Substitutions in a minibinder against an MmcQ/YjbR family protein

The starting design was a helical minibinder of 74 residues, modelled with its second and third helices lying against an MmcQ/YjbR family DNA-binding protein from Planctomycetota. None of the binders described here was made or assayed, and all structures and effects on binding are computed predictions.

Target sequence, possibly one domain of the full protein: MVRRLALAFPEAVESSHFDVADFRVRKKIFATIHPTGKSGALLRLGADQTSTLADSDPDTFKSAGGGVALIVQFARVGKAHYAHLIEQAWRAIAPKKALAARDARRGKT

Starting design: SDRLEKRALIKAILSVMRETAKVAQEKGDDDAFIILADVAAIVSAIAASNDPDDNRRLRKTLRQAKELLEEVKQ

Modelled complex:
């Protein structure tokens, strides 16, 4: 699920660091899958949103890296909710061309 | 000796991580800090472990930590 969602975004590629799967646009990371496969990080959602999610549902979400990272438990998050959050993470680092390509596809539906 | 090697490997990894964090801070490399948090978790899990493969895992981690440092310097 996570890999399919991440790789569907324009210019998204899979890489890794220290046996941790990650997903990048132009070398910047927007999402990770931890080695257990049960959790992963979403990056750069904003400190306010990250802390709000972690406070409201701490079994599903934890804040890390001073609010740069939201740690998500995959078994607990709703699929639609995760899909929304991972798109936000990708949008935070995506170049204008990639954003336009994604928005054109969404405008057709 | 396995115990001594394990302690030496952990010390070496932490030293490389400290240098990497310094360079990442100087360059404003937020990704490096996220990666370093993952390394810290790996090292912490191995430090609490008593697995025959611990030293092999730490040697791999040290190699990868040195690679990260060189990448961040660029």
């Amino acid at each position: 699920m996570v890999r399919r969602l991440a790789l569907a975004f324009p210019e998204a590629v899979e890489s890794s660091h220290f046996d941790v799967a990650d997903f990048r646009v132009r070398k910047k990371i927007f999402a990770t899958i931890h080695p257990t496969g049960k959790s992963g990080a979403l990056l750069r959602l904003g400190a306010d949103q990250t802390s709000t999610l972690a406070d409201s549902d701490p079994d599903t979400f934890k804040s890390a890296g001073g609010g740069v990272a939201l740690i998500v438990q995959f078994a607990r998050v709703g699929k639609a909710h995760y899909a929304h959050l991972i798109e936000q993470a990708w949008r935070a680092i995506a170049p204008k061309k990639a954003l336009a390509a994604r928005d054109a596809r969404r405008g057709k539906t | 000796s396995d115990r001594l090697e394990k302690r030496a490997l952990i010390k070496a990894i932490l030293s490389v991580m400290r240098e990497t964090a310094k360079v990442a801070q100087e360059k404003g490399d937020d990704d490096a800090f996220i990666i370093l948090a993952d390394v810290a978790a790996i090292v912490s899990a191995i430090a609490a472990s008593n697995d025959p493969d611990d030293n092999r895992r730490l040697r791999k981690t040290l190699r990868q930590a040195k690679e990260l440092l060189e990448e961040v310097k660029q």

Helix 2 of the binder lay across strands and loops of the target. Its Asp31 formed a salt bridge with target Arg44, and both touched target Ile29 and hydrogen-bonded to its backbone. Binder Ile34 rested on target Leu43 and Val68, and binder Ile35 on target His17, Phe18 and Ile29. A turn further along, binder Asp38 hydrogen-bonded to target His17 and sat against that residue and Val20.

Target Phe18, in a loop, was also met by Val39 from helix 2 and by Thr61, Gln64, Ala65 and Leu68 from helix 3. Beside it, target Asp19 formed a salt bridge with binder Lys60. Each variant was built on the running best, which at first was the starting design.

(1) The substitution p.Gln64Arg replaced a helix 3 glutamine that lay against target Phe18. Assessed against the target, the variant showed a gain in predicted affinity and became the running best. Arg64 kept the Phe18 contact and added a salt bridge to target Asp19, while binder Asp30 took over from Ile34 in touching target Val68. Arginine probably suited this loop because its long stem could lie on the aromatic ring while its charged tip reached the neighbouring carboxylate.

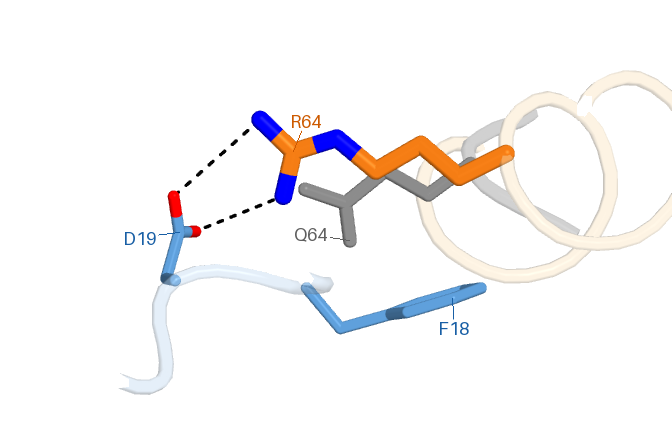
The site of p.Gln64Arg, with the old side chain in gray, the new one in orange, and target Phe18 and Asp19 in blue. Here and below, any dashes link polar atoms that lie close in one sampled model; only those that persist from model to model count as bonds in the text.

(2) In p.Ala48Lys, lysine replaced a helix 2 alanine that had no stable contact with the target. The variant's computed affinity was lower than that of the running best, so Ala48 stayed. The lysine found no lasting partner either, and two contacts lapsed elsewhere: binder Asp30 with target Val68, and the packing of binder Asp31 against target Ile29. The binder may have shifted, but the contacts did not explain how a change at position 48 would cause that.

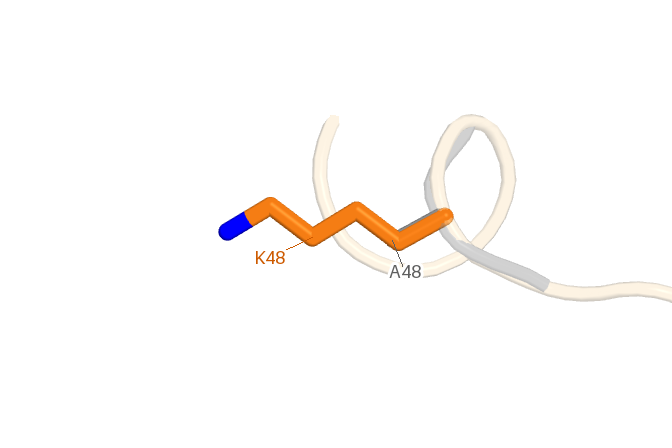
The site of p.Ala48Lys, with no target residue near enough to be drawn.

(3) The substitution p.Asp31Glu lengthened the acidic side chain that paired with target Arg44, at the position that also touched target Ile29 and hydrogen-bonded to its backbone. Once it was introduced, the predicted verdict for binding was severe impairment, and Asp31 was retained. The variant could not be placed on the target with confidence. Since the charge was unchanged, the likely problem was geometry: an extra methylene may have prevented the residue from satisfying both partners at once.

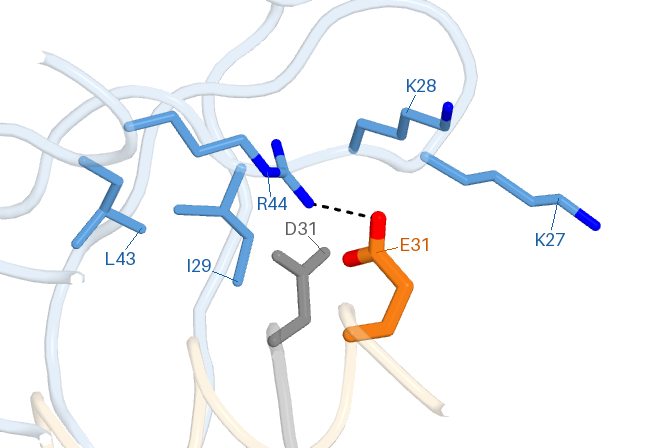
The site of p.Asp31Glu, with target Lys27, Lys28, Ile29, Leu43 and Arg44.

(4) With p.Arg64Ile, a branched hydrocarbon took the place of the arginine that spanned target Phe18 and Asp19. This was expected to weaken binding greatly, and it was not carried forward. No reliable bound arrangement emerged. Isoleucine cannot form a salt bridge, and its branching close to the backbone may also have made it a poor fit against the ring.

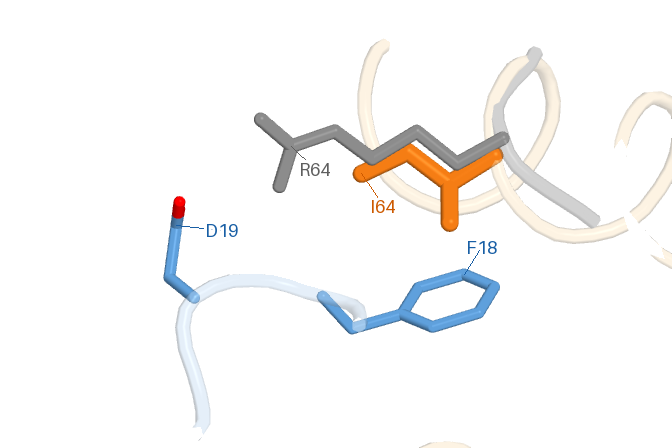
The substitution p.Arg64Ile beside target Phe18 and Asp19.

(5) The substitution p.Asp30Glu extended a helix 2 aspartate that touched target Val68. Against the target, it made for a worse predicted binder, and Asp30 remained. Glu30 formed a salt bridge with target Arg44 but no longer lay against Val68. Arg44 already had a partner in binder Asp31, so another carboxylate may have added too little to repay the lost packing and the ordering of a more flexible side chain.

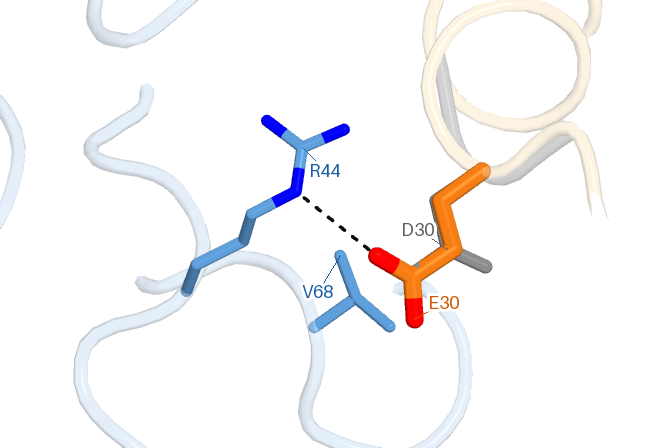
The substitution p.Asp30Glu with target Arg44 and Val68.

(6) In p.Thr61Ile, a helix 3 threonine resting on target Phe18 gave way to a larger, nonpolar residue. Grafting this onto the running best loosened its modelled grip on the target, and the variant was set aside. Ile61 still touched Phe18, but the salt bridge between binder Arg64 and target Asp19 disappeared. Positions 61 and 64 are about a helical turn apart, so the added bulk plausibly disturbed the way the arginine met the loop.

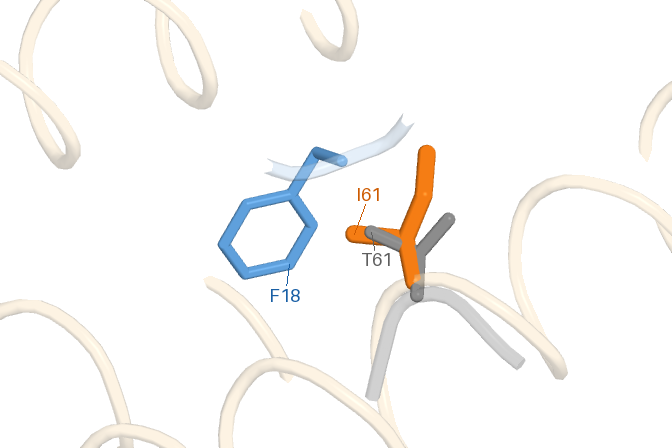
The substitution p.Thr61Ile next to target Phe18.

(7) The substitution p.Arg64His put an imidazole ring where arginine had contacted target Phe18 and paired with Asp19. Evaluated against the target, the variant showed a large loss in computed affinity, so Arg64 was kept. His64 touched Phe18 but made no salt bridge. Histidine is shorter than arginine and mostly uncharged at neutral pH, and it probably lacked both the reach and the charge to engage Asp19.

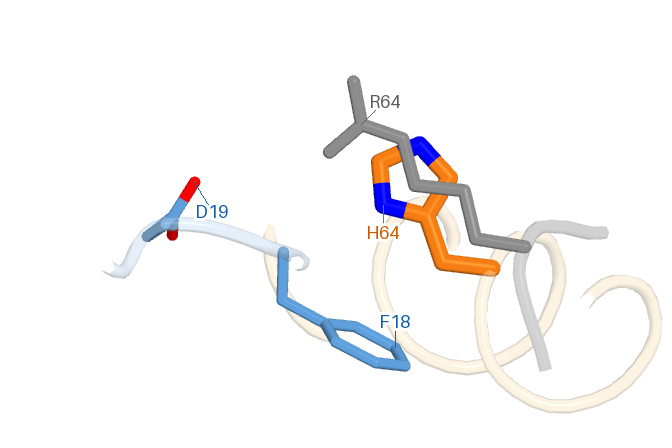
The site of p.Arg64His, with target Phe18 and Asp19.

(8) With p.Thr61Tyr, the threonine against target Phe18 became a large aromatic residue. Compared with that of the running best, the variant's predicted affinity was lower, and it was not adopted. Tyr61 kept the Phe18 contact and added a hydrogen bond to target Asp19, while target Val68 exchanged binder Asp30 for Ile34. That change on the other helix suggested that the binder had moved to accommodate the ring, at a cost the new hydrogen bond did not cover.

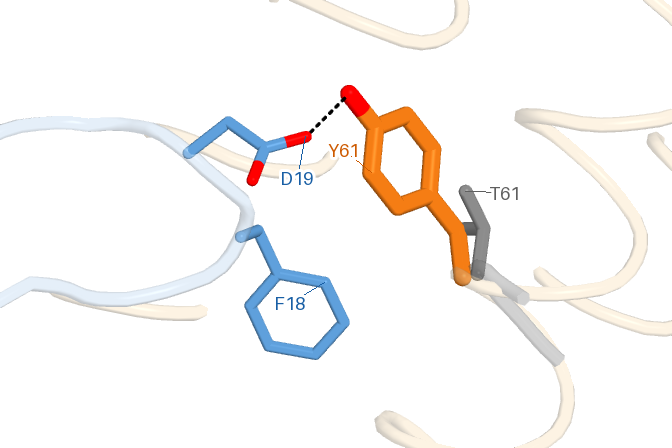
The substitution p.Thr61Tyr with target Phe18 and Asp19.

(9) The substitution p.Arg64Leu exchanged the arginine on target Phe18 and Asp19 for a nonpolar residue well suited to helices. With leucine in place, the computed verdict for binding was impairment, and the running best stood. Leu64 lay against Phe18, but the salt bridge was gone, as was the contact of binder Asp30 with target Val68. The penalty was milder than with isoleucine, perhaps because leucine branches further from the backbone. Even so, covering the ring appeared to supply only part of what arginine offered.

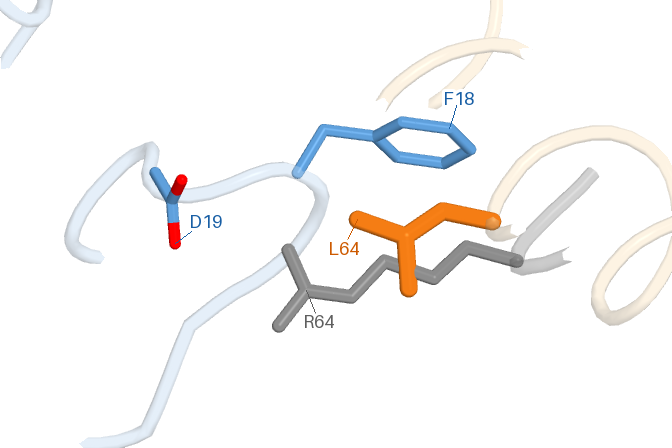
The substitution p.Arg64Leu beside target Phe18 and Asp19.

(10) In p.Asp38Asn, a neutral amide replaced the carboxylate that hydrogen-bonded to target His17 and sat against His17 and Val20. The change was expected to weaken binding sharply, and Asp38 was retained. Asn38 preserved the hydrogen bond and the Val20 contact but no longer packed against His17, and target Val68 again touched binder Ile34 instead of Asp30. Because the two side chains are almost the same size, the result pointed to the negative charge, which could strengthen the interaction with histidine.

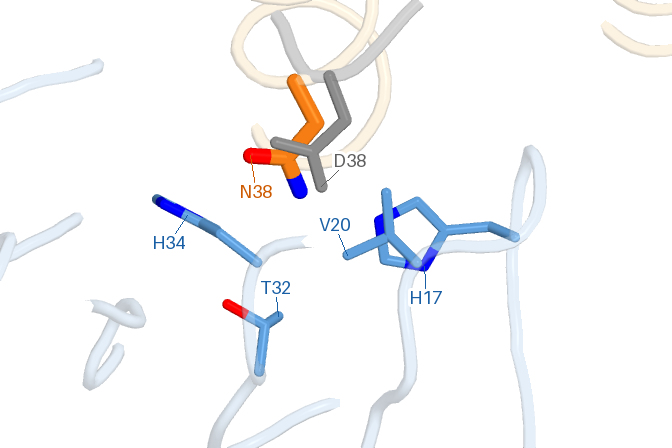
The site of p.Asp38Asn, with target His17, Val20, Thr32 and His34.

(11) The substitution p.Phe33Lys changed a helix 2 phenylalanine that made no persistent contact with the target. It made for a better predicted binder, and the running best now carried Lys33 along with Arg64. Lys33 had no steady partner on the target either, but its neighbour Ile34 regained contact with target Val68. Lysine may have suited a position outside the interface better than a hydrophobic ring, helping the helix to settle, although the contacts offered no direct explanation.

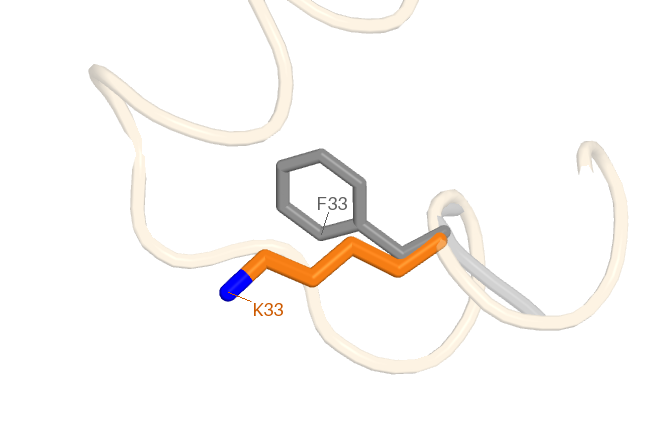
The site of p.Phe33Lys, where no target residue lies close enough to be shown.

(12) With p.Asp30Lys, the charge was reversed on the binder residue that touched target Val68. Adding this to the running best drastically loosened its predicted hold on the target, and it was discarded. The modelled complex was too uncertain for contacts to be assigned. A plausible cause was repulsion from target Arg44, which was near enough for glutamate at this position to have paired with it.

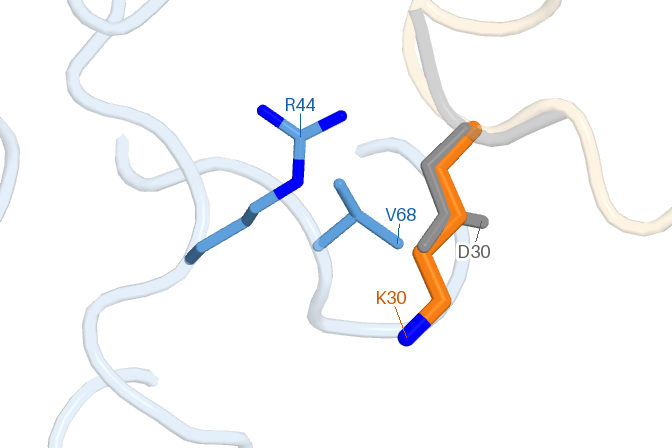
The substitution p.Asp30Lys with target Arg44 and Val68.

(13) The substitution p.Asp30Val replaced the same aspartate, beside target Val68, with a small nonpolar residue. Judged against the target, the variant showed essentially no change in predicted affinity, and the running best kept Asp30. Val30 rested against both Val68 and Arg44 of the target. A negative charge therefore seemed dispensable here. The compact aspartate and valine both served, whereas the longer glutamate and lysine had each fared worse.

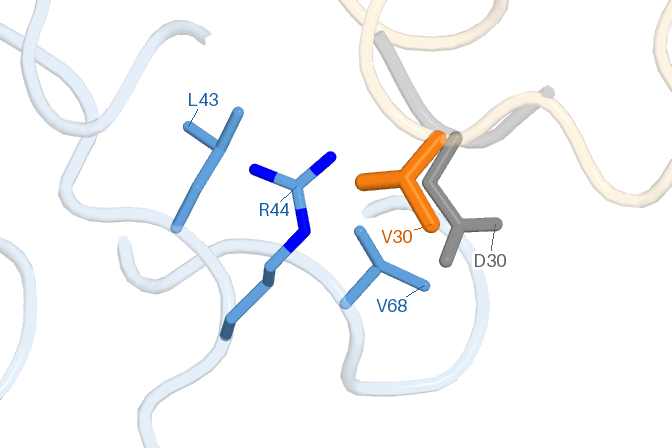
The site of p.Asp30Val, with target Leu43, Arg44 and Val68.

(14) In p.Asp38Ser, a short hydroxyl side chain replaced the aspartate that engaged target His17 and Val20. The variant's modelled affinity was far lower than that of the running best, and it was dropped. Ser38 kept the His17 hydrogen bond and touched both residues. Further along the helix, binder Ala41 now met target His34, and binder Ile42 met target Phe18 and Val20. Toward the other end, binder Asp31 lost its hydrogen bond and packing with target Ile29, and binder Ile34 lost a contact it had been making with target Ala69. Helix 2 seemed to have tilted, and the new contacts apparently made up for neither these losses nor the missing charge.

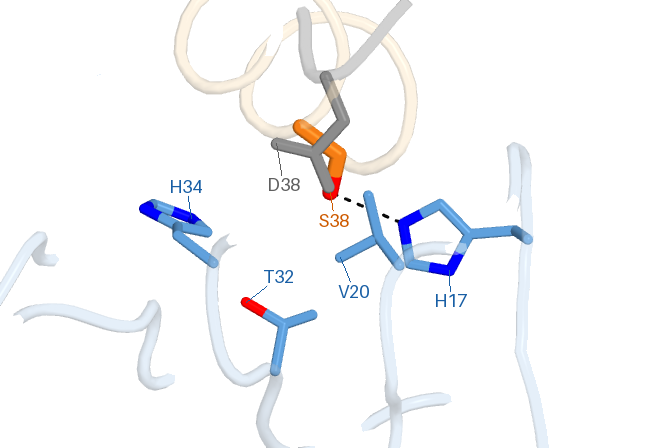
The substitution p.Asp38Ser among target His17, Val20, Thr32 and His34.

(15) The substitution p.Thr61Val swapped a hydroxyl for a methyl group on the binder residue lying against target Phe18. When it was introduced, the predicted verdict for binding was improvement, and Val61 joined Lys33 and Arg64 in the running best. Valine touched Phe18 as threonine had, and no other contact changed, so any explanation rested on chemistry alone. With nearly the shape of threonine, valine probably gave the ring a more hydrophobic surface without the extra bulk of isoleucine or tyrosine.

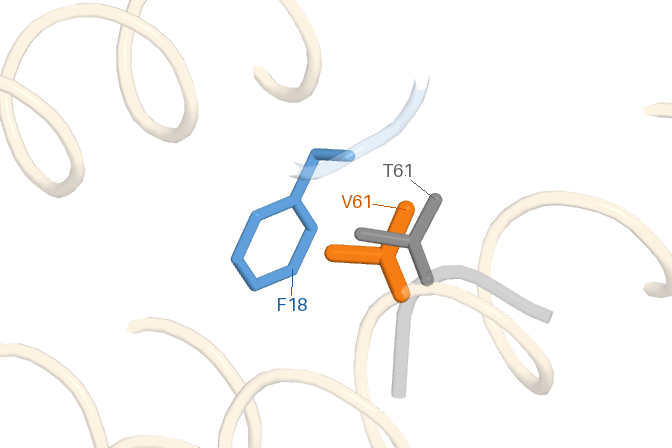
The substitution p.Thr61Val next to target Phe18.

(16) With p.Arg64Tyr, a phenol ring replaced the arginine that lay on target Phe18 and bridged to Asp19. This was expected to weaken binding severely, and Arg64 stayed. No trustworthy placement of the binder was found. Aromatic rings can pack well together, but tyrosine lacks arginine's charge and flexibility, and it may have been unable to fit alongside this loop.

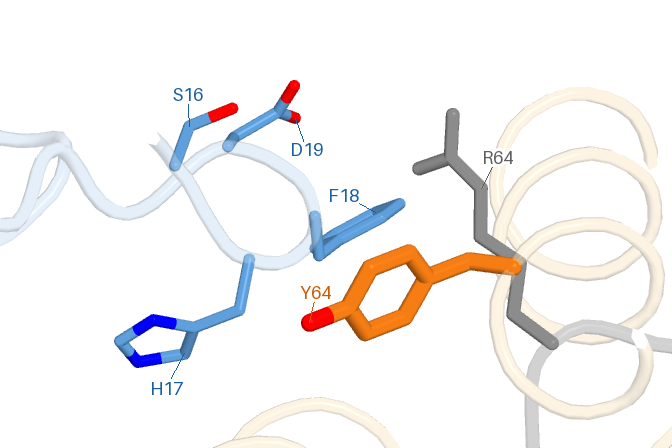
The site of p.Arg64Tyr, with target Ser16, His17, Phe18 and Asp19.

(17) The substitution p.Asp38Arg put a long, positive side chain in place of the aspartate on target His17 and Val20. It made for a much worse binder in the prediction and was not kept. Arg38 still touched Val20 but left His17, hydrogen-bonding instead to the backbone of target Phe18. Binder Ile42 gained contact with Phe18, while binder Val61 lost it. Binder Lys60 also parted from target Asp19, and binder Ile34 from target Ala69. Beyond removing the negative charge, arginine probably displaced both helices by its size.

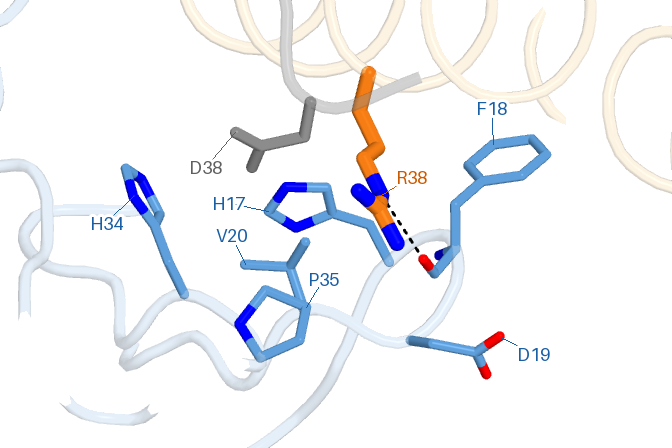
The substitution p.Asp38Arg with target His17, Phe18, Asp19, Val20, His34 and Pro35.

(18) In p.Ile34Glu, an acidic residue replaced the isoleucine nestled against target Leu43, Val68 and Ala69. Grafting it onto the running best greatly loosened the computed grip on the target, so Ile34 was retained. The variant had no dependable bound model. These target strand residues form a nonpolar patch, where a carboxylate would presumably have to shed water with little compensation.

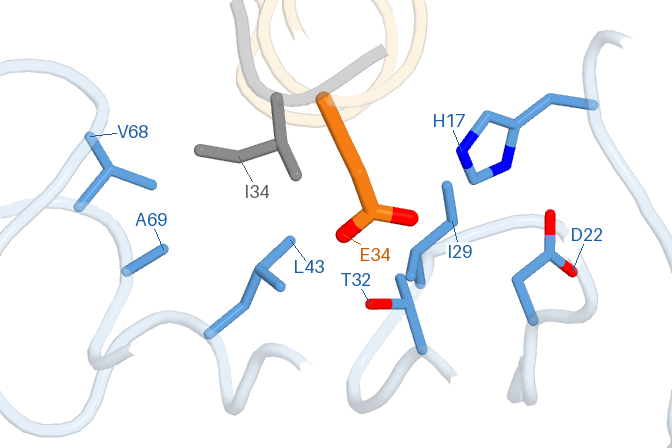
The site of p.Ile34Glu, with target residues including Asp22, Ile29, Leu43, Val68 and Ala69.

(19) The substitution p.Asp38Ile placed a hydrocarbon side chain where aspartate had hydrogen-bonded to target His17 and touched Val20. Assessed against the target, the variant showed a large loss in predicted affinity, and the running best was unchanged. Its position on the target could not be established with confidence. Isoleucine offers neither a charge nor a side-chain hydrogen bond, so it probably could not replace the interaction with His17.

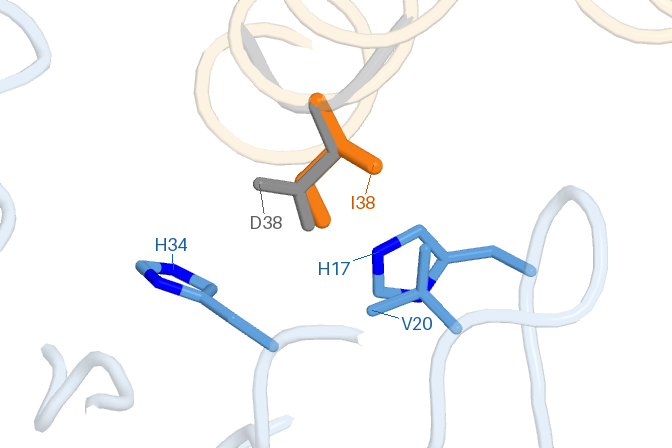
The substitution p.Asp38Ile with target His17, Val20 and His34.

The best design overall was p.Phe33Lys/p.Thr61Val/p.Gln64Arg. It was predicted to bind far better than the starting design, and its interface was modelled with confidence.

Final design: SDRLEKRALIKAILSVMRETAKVAQEKGDDDAKIILADVAAIVSAIAASNDPDDNRRLRKVLRRAKELLEEVKQ

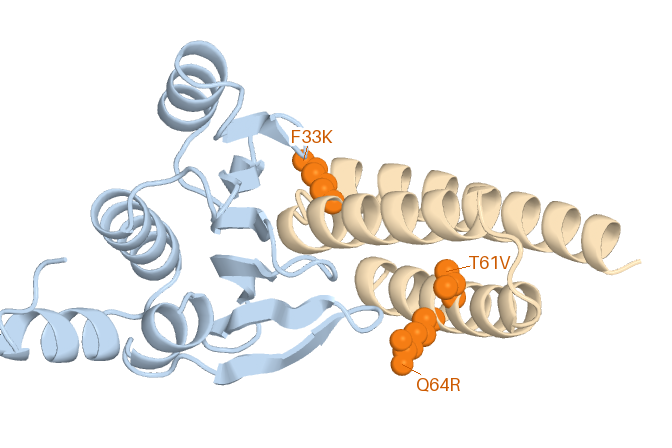
The whole final complex, with the target in pale blue, the binder in pale orange, and the side chains of p.Phe33Lys/p.Thr61Val/p.Gln64Arg as orange spheres.

On binder helix 2, the predictions favored keeping Asp31, Ile34 and Asp38. Position 31 appeared to need a short acidic side chain to meet target Arg44 and Ile29, since even glutamate was very costly. Position 34 did much better with isoleucine than with an acid against target Leu43, Val68 and Ala69. At position 38, facing target His17 and Val20, aspartate far outperformed the neutral polar, positive and hydrophobic alternatives tried.

On binder helix 3, the predictions favored a small hydrophobic residue, valine, at position 61 against target Phe18, and arginine at position 64 to touch that ring while pairing with target Asp19. Binder Ile35, Val39 and Ala65 completed the surface around Phe18, and binder Lys60 also paired with Asp19, although none of these was varied. At binder position 30, either aspartate or valine served beside target Val68. Outside the interface, lysine was favored at position 33 but not at 48, so added positive charge was no general remedy.

The predictions argued against bulky residues at position 61, against replacing Arg64, and against long side chains at position 30, especially a positive one near target Arg44. They favored a binder that surrounded target Phe18 with closely fitting side chains and held its polar partners at target His17, Asp19 and Arg44 together, over variants that gained a new contact at the expense of an established one.